Substitutions in a minibinder designed against a rust fungus RNase H-like domain

The target is the reverse transcriptase RNase H-like domain-containing protein of Austropuccinia psidii MF-1.

Target sequence: MKLERIQAYEKIRYALTNAPLLLIPDWKLPFRLYIDACGEGLGAALHQVKIVKDKPYEGPICFISRQIKPTEARYGASQMECLCLVWALEKLHYYLDGSVFEVITDCHAVKSLLNMKTPNRHMLRW

Starting binder sequence: NPPGLGLTKKDVKEFLAVAKDLGYKTSLEYVPNEDSDDGNLLDVYTISIPTRKDEDEGLEYFIDIIFVVDKDKVIDVIIEPDVKPLN

The two are predicted to dock like this:
């Protein structure tokens, strides 16, 4: 708890004083959606890989996080990762709706859910 | 690691003070808590960090840091780009 708060505090203070480099989305390129959940919160990062002078450069576009609700505290790890995906898709639909993207996760339950929920997203990757 | 875990309203006010010292625009909105029926309001703080101007397009670009605060706890954090017309 205290260590996580200190780390979160330092991340925000760093962003204020150094302004993180965020990519401007290129709507012709695929997105990468990183998800990560823990017992206290949900997180996601949206990235793209851009080719500049024949070299790939991957960078973030945005970051989101949410504290879990009391009703959600009873979920297991796989359920929490699935919740994280659903939440991230809803929050980031401005970027992802109608776009090609892949979800980066090591949770097998999330990968199975995506195969069931997005059958028409032909270039979706894990 | 999700950003903003464990932050408090006090932490957000410190961030706002730093943002103001750096000349960044800050705002506060009160938003109904859709997960509550008791009329509880969420405090939504935004810090807008200017990153660049595009004079040719008449646009200014920002990074917004948004904190959603329920009572004394930060329950959501969003860090995202924003663009506005130059005025």

All structures and effects described here come from computation, not from experiment.

1. The first step pairs D11→E, in the binder's first helix, with P81→S, in its fourth strand. Neither original residue has assignable contacts, because the starting design cannot be placed reliably on the target. When the pair is introduced, predicted binding is weakened. The placement stays uncertain, so no contact explains the decline.

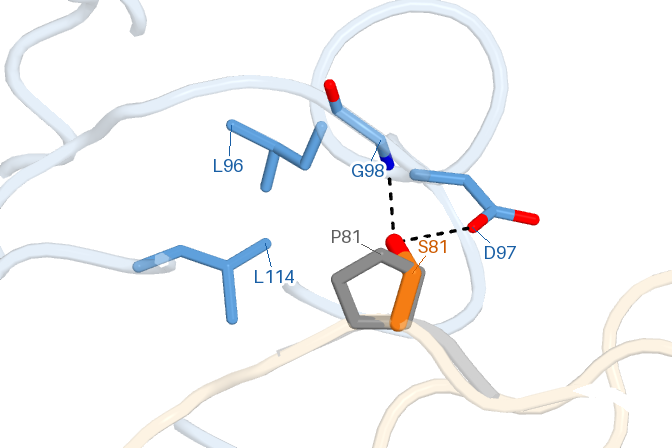
P81→S near target L96, D97, G98 and L114, with the old binder superposed on the new pose, the old side chain gray, the new one orange and target residues blue. The close-ups each come from a single predicted structure, whose polar contacts are dashed; the text follows the consensus of the predictions, so the two can differ.

2. E14→Q removes a charge from the first helix, at a residue with no established partner. The variant is predicted to preserve affinity. It still lacks a dependable binding mode, and the starting design remains the current lead.

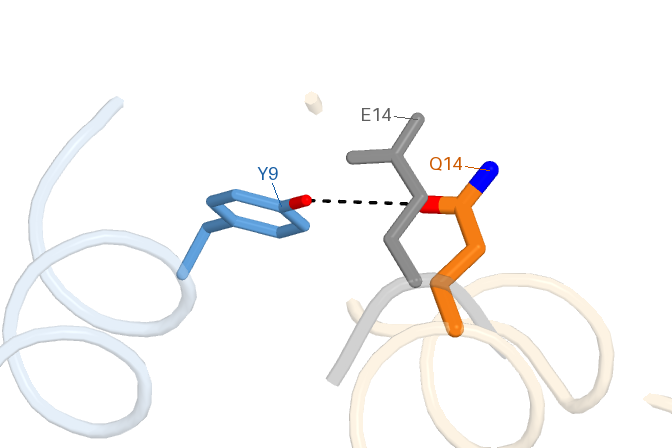
E14→Q beside target Y9.

3. D35→N neutralizes a loop aspartate whose contacts are likewise unknown. This change does not appreciably alter the binder's computed affinity. The pose remains unresolved, and D35 stays.

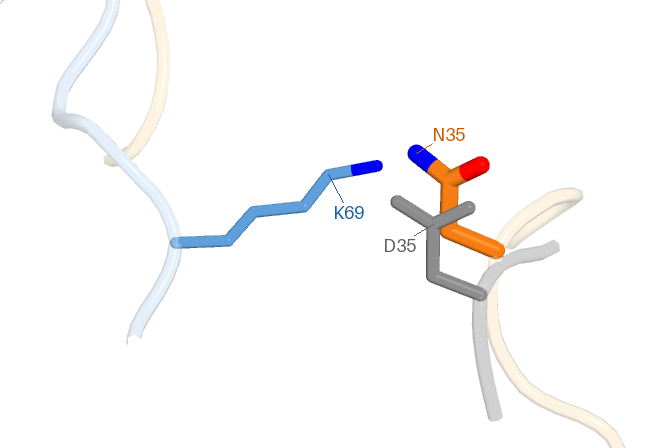
D35→N beside target K69.

4. Modelled next are P2→R and L5→R, in the N-terminal loop, with E80→R, in the fourth strand, all at residues without defined contacts. Together they appear to impair predicted binding and are discarded. The binder becomes considerably more positive, but no trustworthy pose links that to the loss.

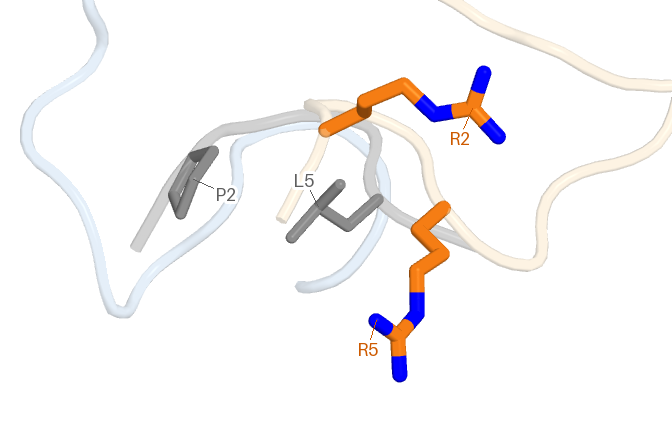
L5→R and P2→R, with the old binder superposed on the new pose and no target residue near enough to draw.

5. F15→R replaces an aromatic residue of the first helix that has no assigned partner. With this substitution, predicted binding is greatly improved, and the variant becomes the current lead. A well-defined complex emerges, in which R15 rests against target I12. Arginine may suit the site because its flexible hydrocarbon stem can cover the isoleucine while its charged tip remains solvated.

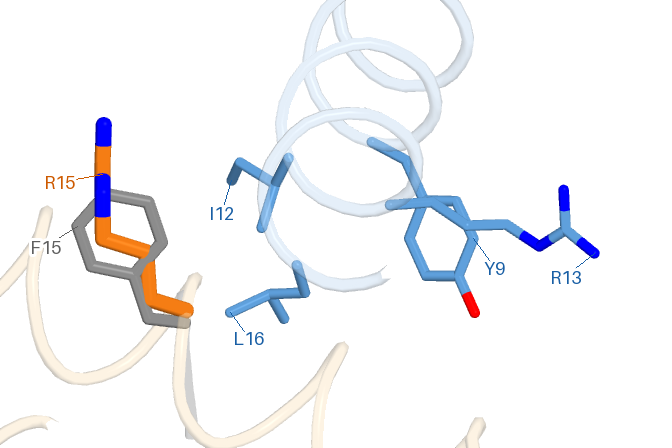
F15→R with target Y9, I12, R13 and L16.

6. I79→Y alters a fourth-strand residue that lies against target F63 and shares backbone hydrogen bonding with it. The variant is predicted to preserve affinity and is not adopted. Tyrosine keeps both interactions, and binder P81 gains contact with target I24. Backbone pairing depends little on the side chain, which probably explains the tolerance.

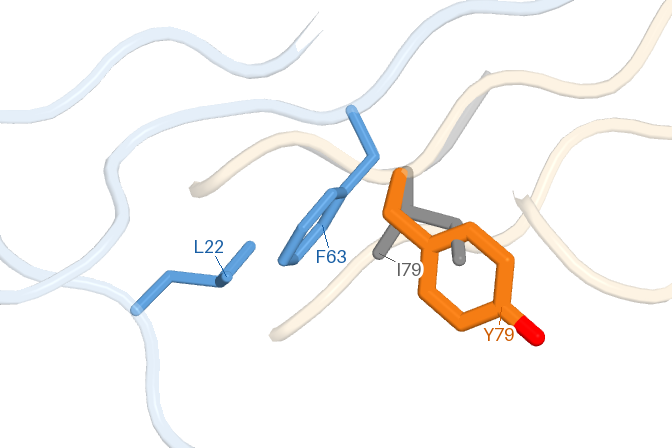
I79→Y with target L22 and F63.

7. P2→L replaces a loop proline that touches target S65. The change leaves expected affinity about where it was, and the current lead stands. Leucine meets target G41 instead, suggesting a mobile terminus that trades one modest contact for another.

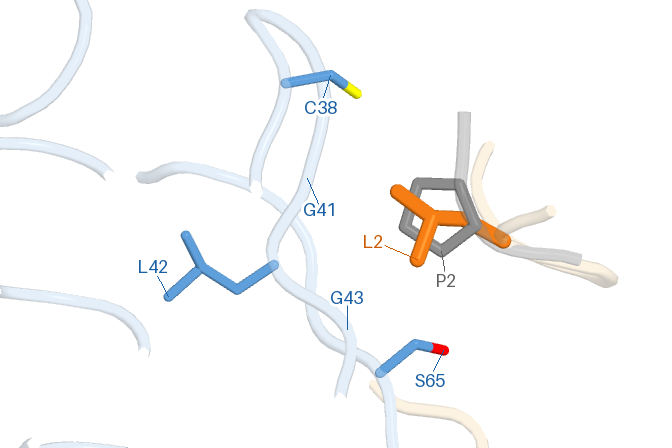
P2→L with target C38, G41, L42, G43 and S65.

8. This step combines A19→L, at a helix residue grazing target L16, with D76→Q, at a fourth-strand residue lying against target R66. The pair appears to impair modelled binding severely and is dropped. The complex is no longer reliably defined. Leucine may crowd the helix contact, or glutamine may forfeit a useful charge near the arginine; the two cannot be separated.

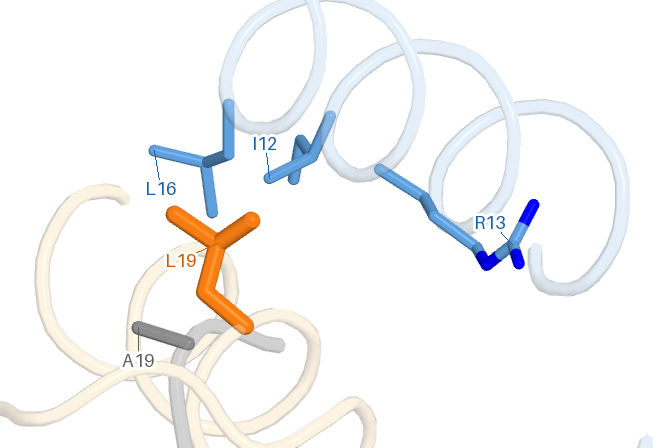
A19→L near target I12, R13 and L16, with the variant superposed on the earlier pose.

9. R15→Y replaces the binder arginine that covers target I12. When it enters the current lead, predicted binding is sharply weakened, so arginine stays. As with the original phenylalanine, no credible pose is found. The site seems to prefer a flexible, charged side chain to a rigid aromatic ring.

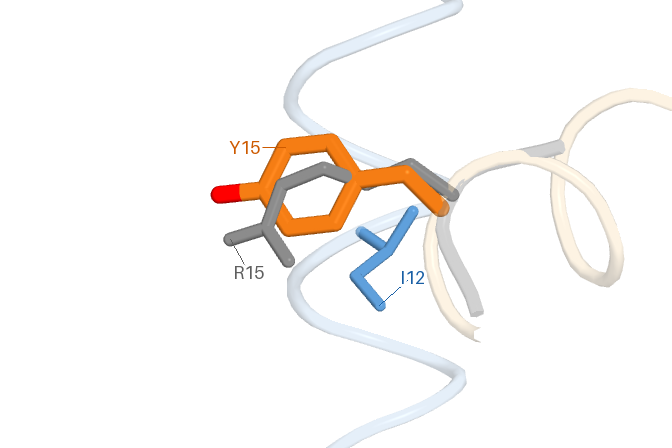
R15→Y near target I12, with the variant superposed on the earlier pose.

10. L5→H, I47→Y and I63→V come together. Binder L5 contacts target S65 and R66, I47 in the second strand contacts target L16, and I63 in the third contacts target L22. The variant is computed to lower affinity greatly and is set aside. Its placement becomes uncertain. Reshaping several aliphatic contacts plausibly spoils the fit, though no single substitution can be blamed.

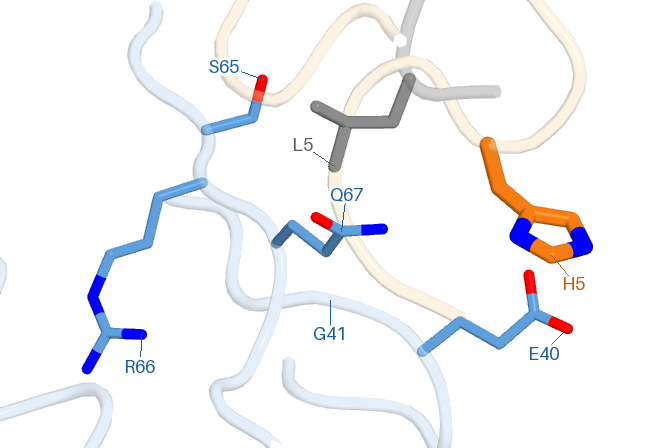
L5→H near target E40, G41, S65, R66 and Q67, with the variant superposed on the earlier pose.

11. V18→M lengthens a helix residue nestled among target Y9, I12, R13 and L16. This change markedly decreases predicted affinity and is not kept. The defined pose disappears, probably because this niche on the target helix fits a compact, branched side chain and cannot house methionine.

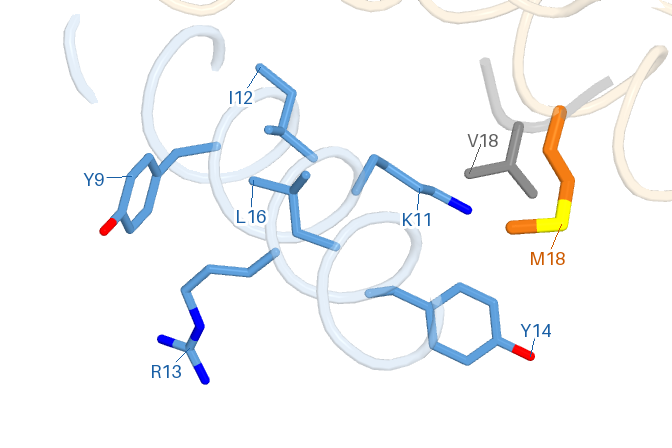
V18→M with target Y9, I12, R13 and L16.

12. V18→A shortens the same valine, while I75→L alters a fourth-strand residue that touches target Q67 and pairs with its backbone. Modelled binding appears heavily impaired, and neither is retained. Again the binder cannot be placed with confidence. Alanine may underfill the niche that methionine seemed to overfill, although leucine, less strand-favoring than isoleucine, could also contribute.

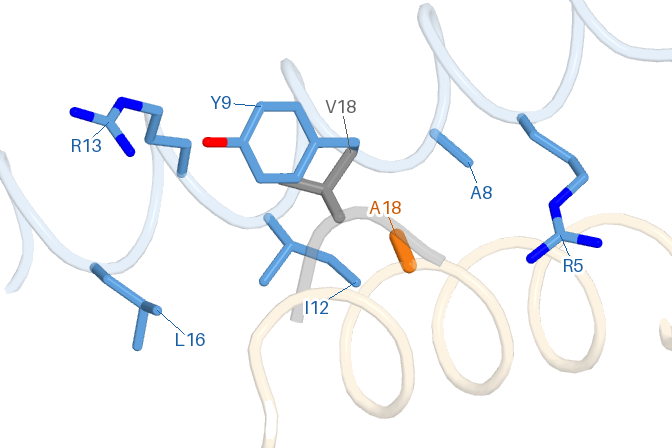
V18→A with target Y9, I12, R13 and L16.

13. D76→E extends the acid lying against target R66, and I79→Y returns at the position paired with target F63. With both introduced, predicted binding is greatly improved, giving a new current lead. E76 keeps the R66 contact and forms a salt bridge with target K91, while Y79 maintains the F63 interactions. Since tyrosine alone was neutral in step 6, glutamate's longer reach is the likelier cause, though the two may cooperate.

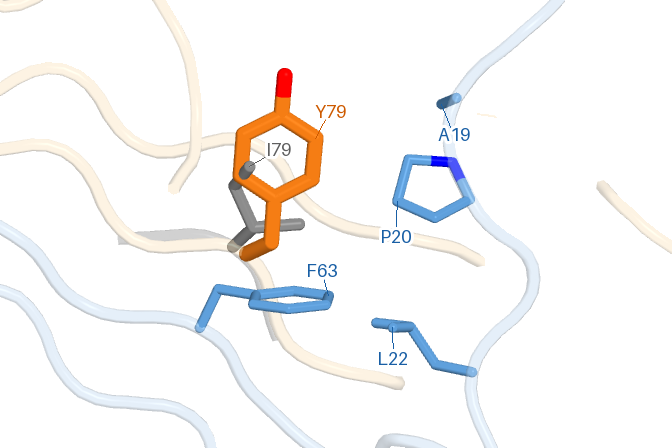
I79→Y with target A19, P20, L22 and F63.

14. L22→K replaces a binder helix residue that contacts target R13, L16 and T17, and Y79→K replaces the ring against target F63. The variant is predicted to lower affinity and is not carried forward. K79 retains the F63 interactions, but K22 touches only R13. Binder D21 also loses target Y9, while binder I47 picks up target L16. Lysine plausibly suits these largely nonpolar surfaces poorly, but either substitution could be responsible.

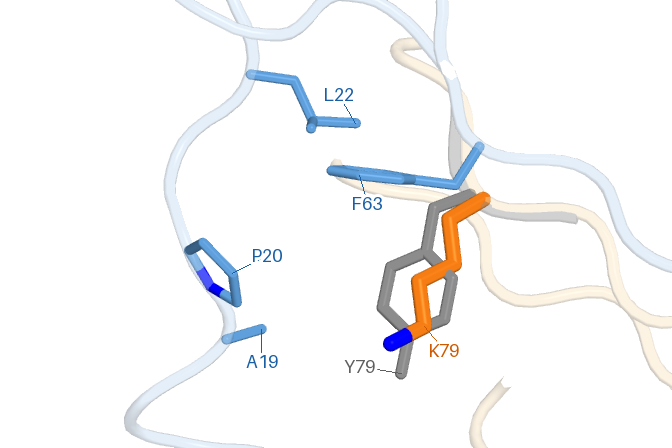
Y79→K with target A19, P20, L22 and F63.

15. T51→S trims a second-strand residue touching target L21, and V77→E changes a fourth-strand residue whose backbone hydrogen-bonds to target S65. The changes do not materially alter computed affinity, and the current lead is kept. S51 only brushes L21, and E77 preserves the backbone pairing but loses additional hydrogen bonding to S65. Binder L5 leaves S65, while binder N1 and P2 reach target D36 and C38, respectively, so small gains may offset small losses.

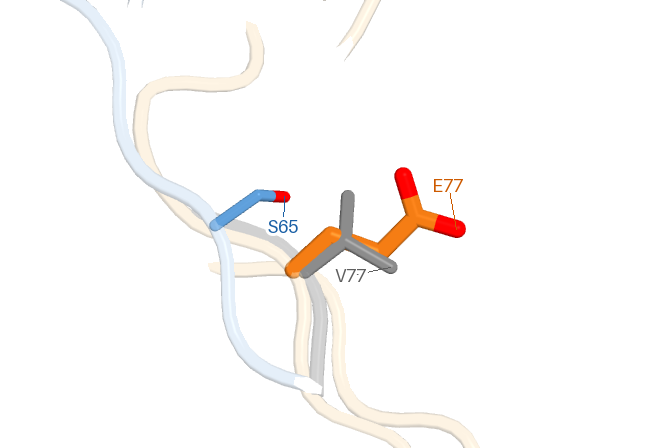
V77→E beside target S65.

16. Modelled here are P2→L, Y24→W and P81→N. Binder P2 skims target S65, the loop residue Y24 skims target L16 and T17, and P81 lies against target L22, I24 and I61. The combination appears to enhance predicted binding and is adopted. L2 meets target A15, and W24 settles onto L16 and T17. N81 gives up I61 but keeps L22 and I24, and hydrogen-bonds to the backbone of target L23. Binder Y79 now also touches target A19 and L22 and hydrogen-bonds to the backbone of target P20, whereas binder L22 and I49 lose target L16. The larger ring and added hydrogen bonds plausibly account for the gain, especially as P2→L alone was neutral earlier, but individual shares are unresolved.

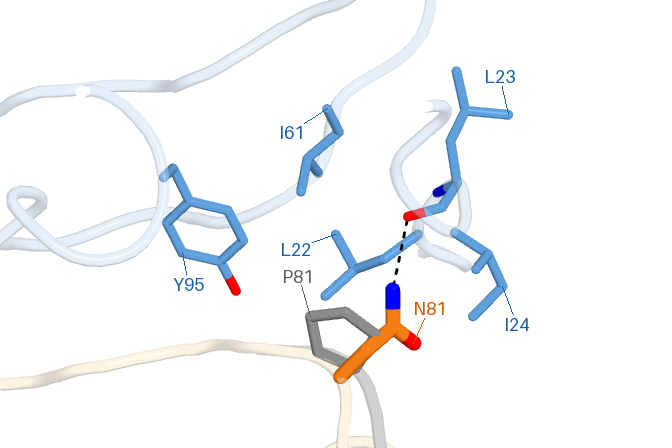
P81→N with target L22, L23, I24, I61 and Y95.

The design from step 16 is the best overall, with predicted binding far stronger than at the start. It carries P2→L, F15→R, Y24→W, D76→E, I79→Y and P81→N.

Final binder sequence: NLPGLGLTKKDVKERLAVAKDLGWKTSLEYVPNEDSDDGNLLDVYTISIPTRKDEDEGLEYFIDIIFVVDKDKVIEVIYENDVKPLN

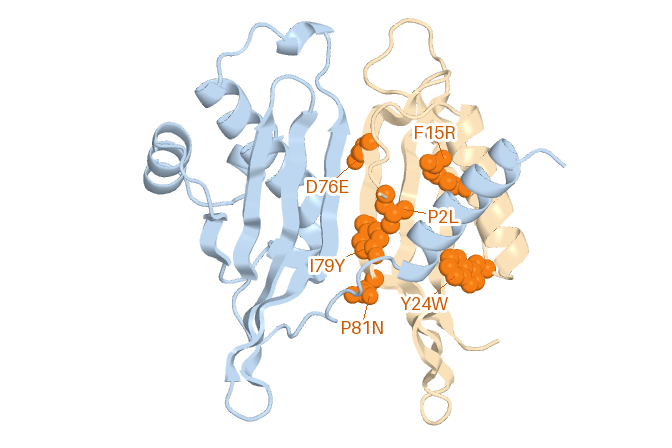
The final complex, with the target pale blue, the binder pale orange and side chains that differ from the start as orange spheres.

The predictions favor a binder that pairs a strand with the target's F63–Q67 strand while covering its Y9–T17 helical face. Binder positions 75, 77 and 79 supply the backbone pairing, with some side-chain freedom at 77 and 79. Against the helix, the models prefer arginine at binder position 15 and a compact valine at 18, supported by leucine at 22 and tryptophan at 24. Glutamate at 76 reaches target K91 beside R66, and binder D35 forms a salt bridge with target K69. The target's A19–I24 loop is served by hydrophobic packing from binder Y61 and I63, and by Y79 and N81, which combine packing with hydrogen bonds to its backbone.

The predictions argue against phenylalanine or tyrosine at binder position 15 and methionine at 18. On weaker evidence from combined substitutions, they also disfavor shrinking V18, enlarging A19, neutralizing position 76, placing lysines at 22 and 79, and reshaping L5, I47 and I63 together.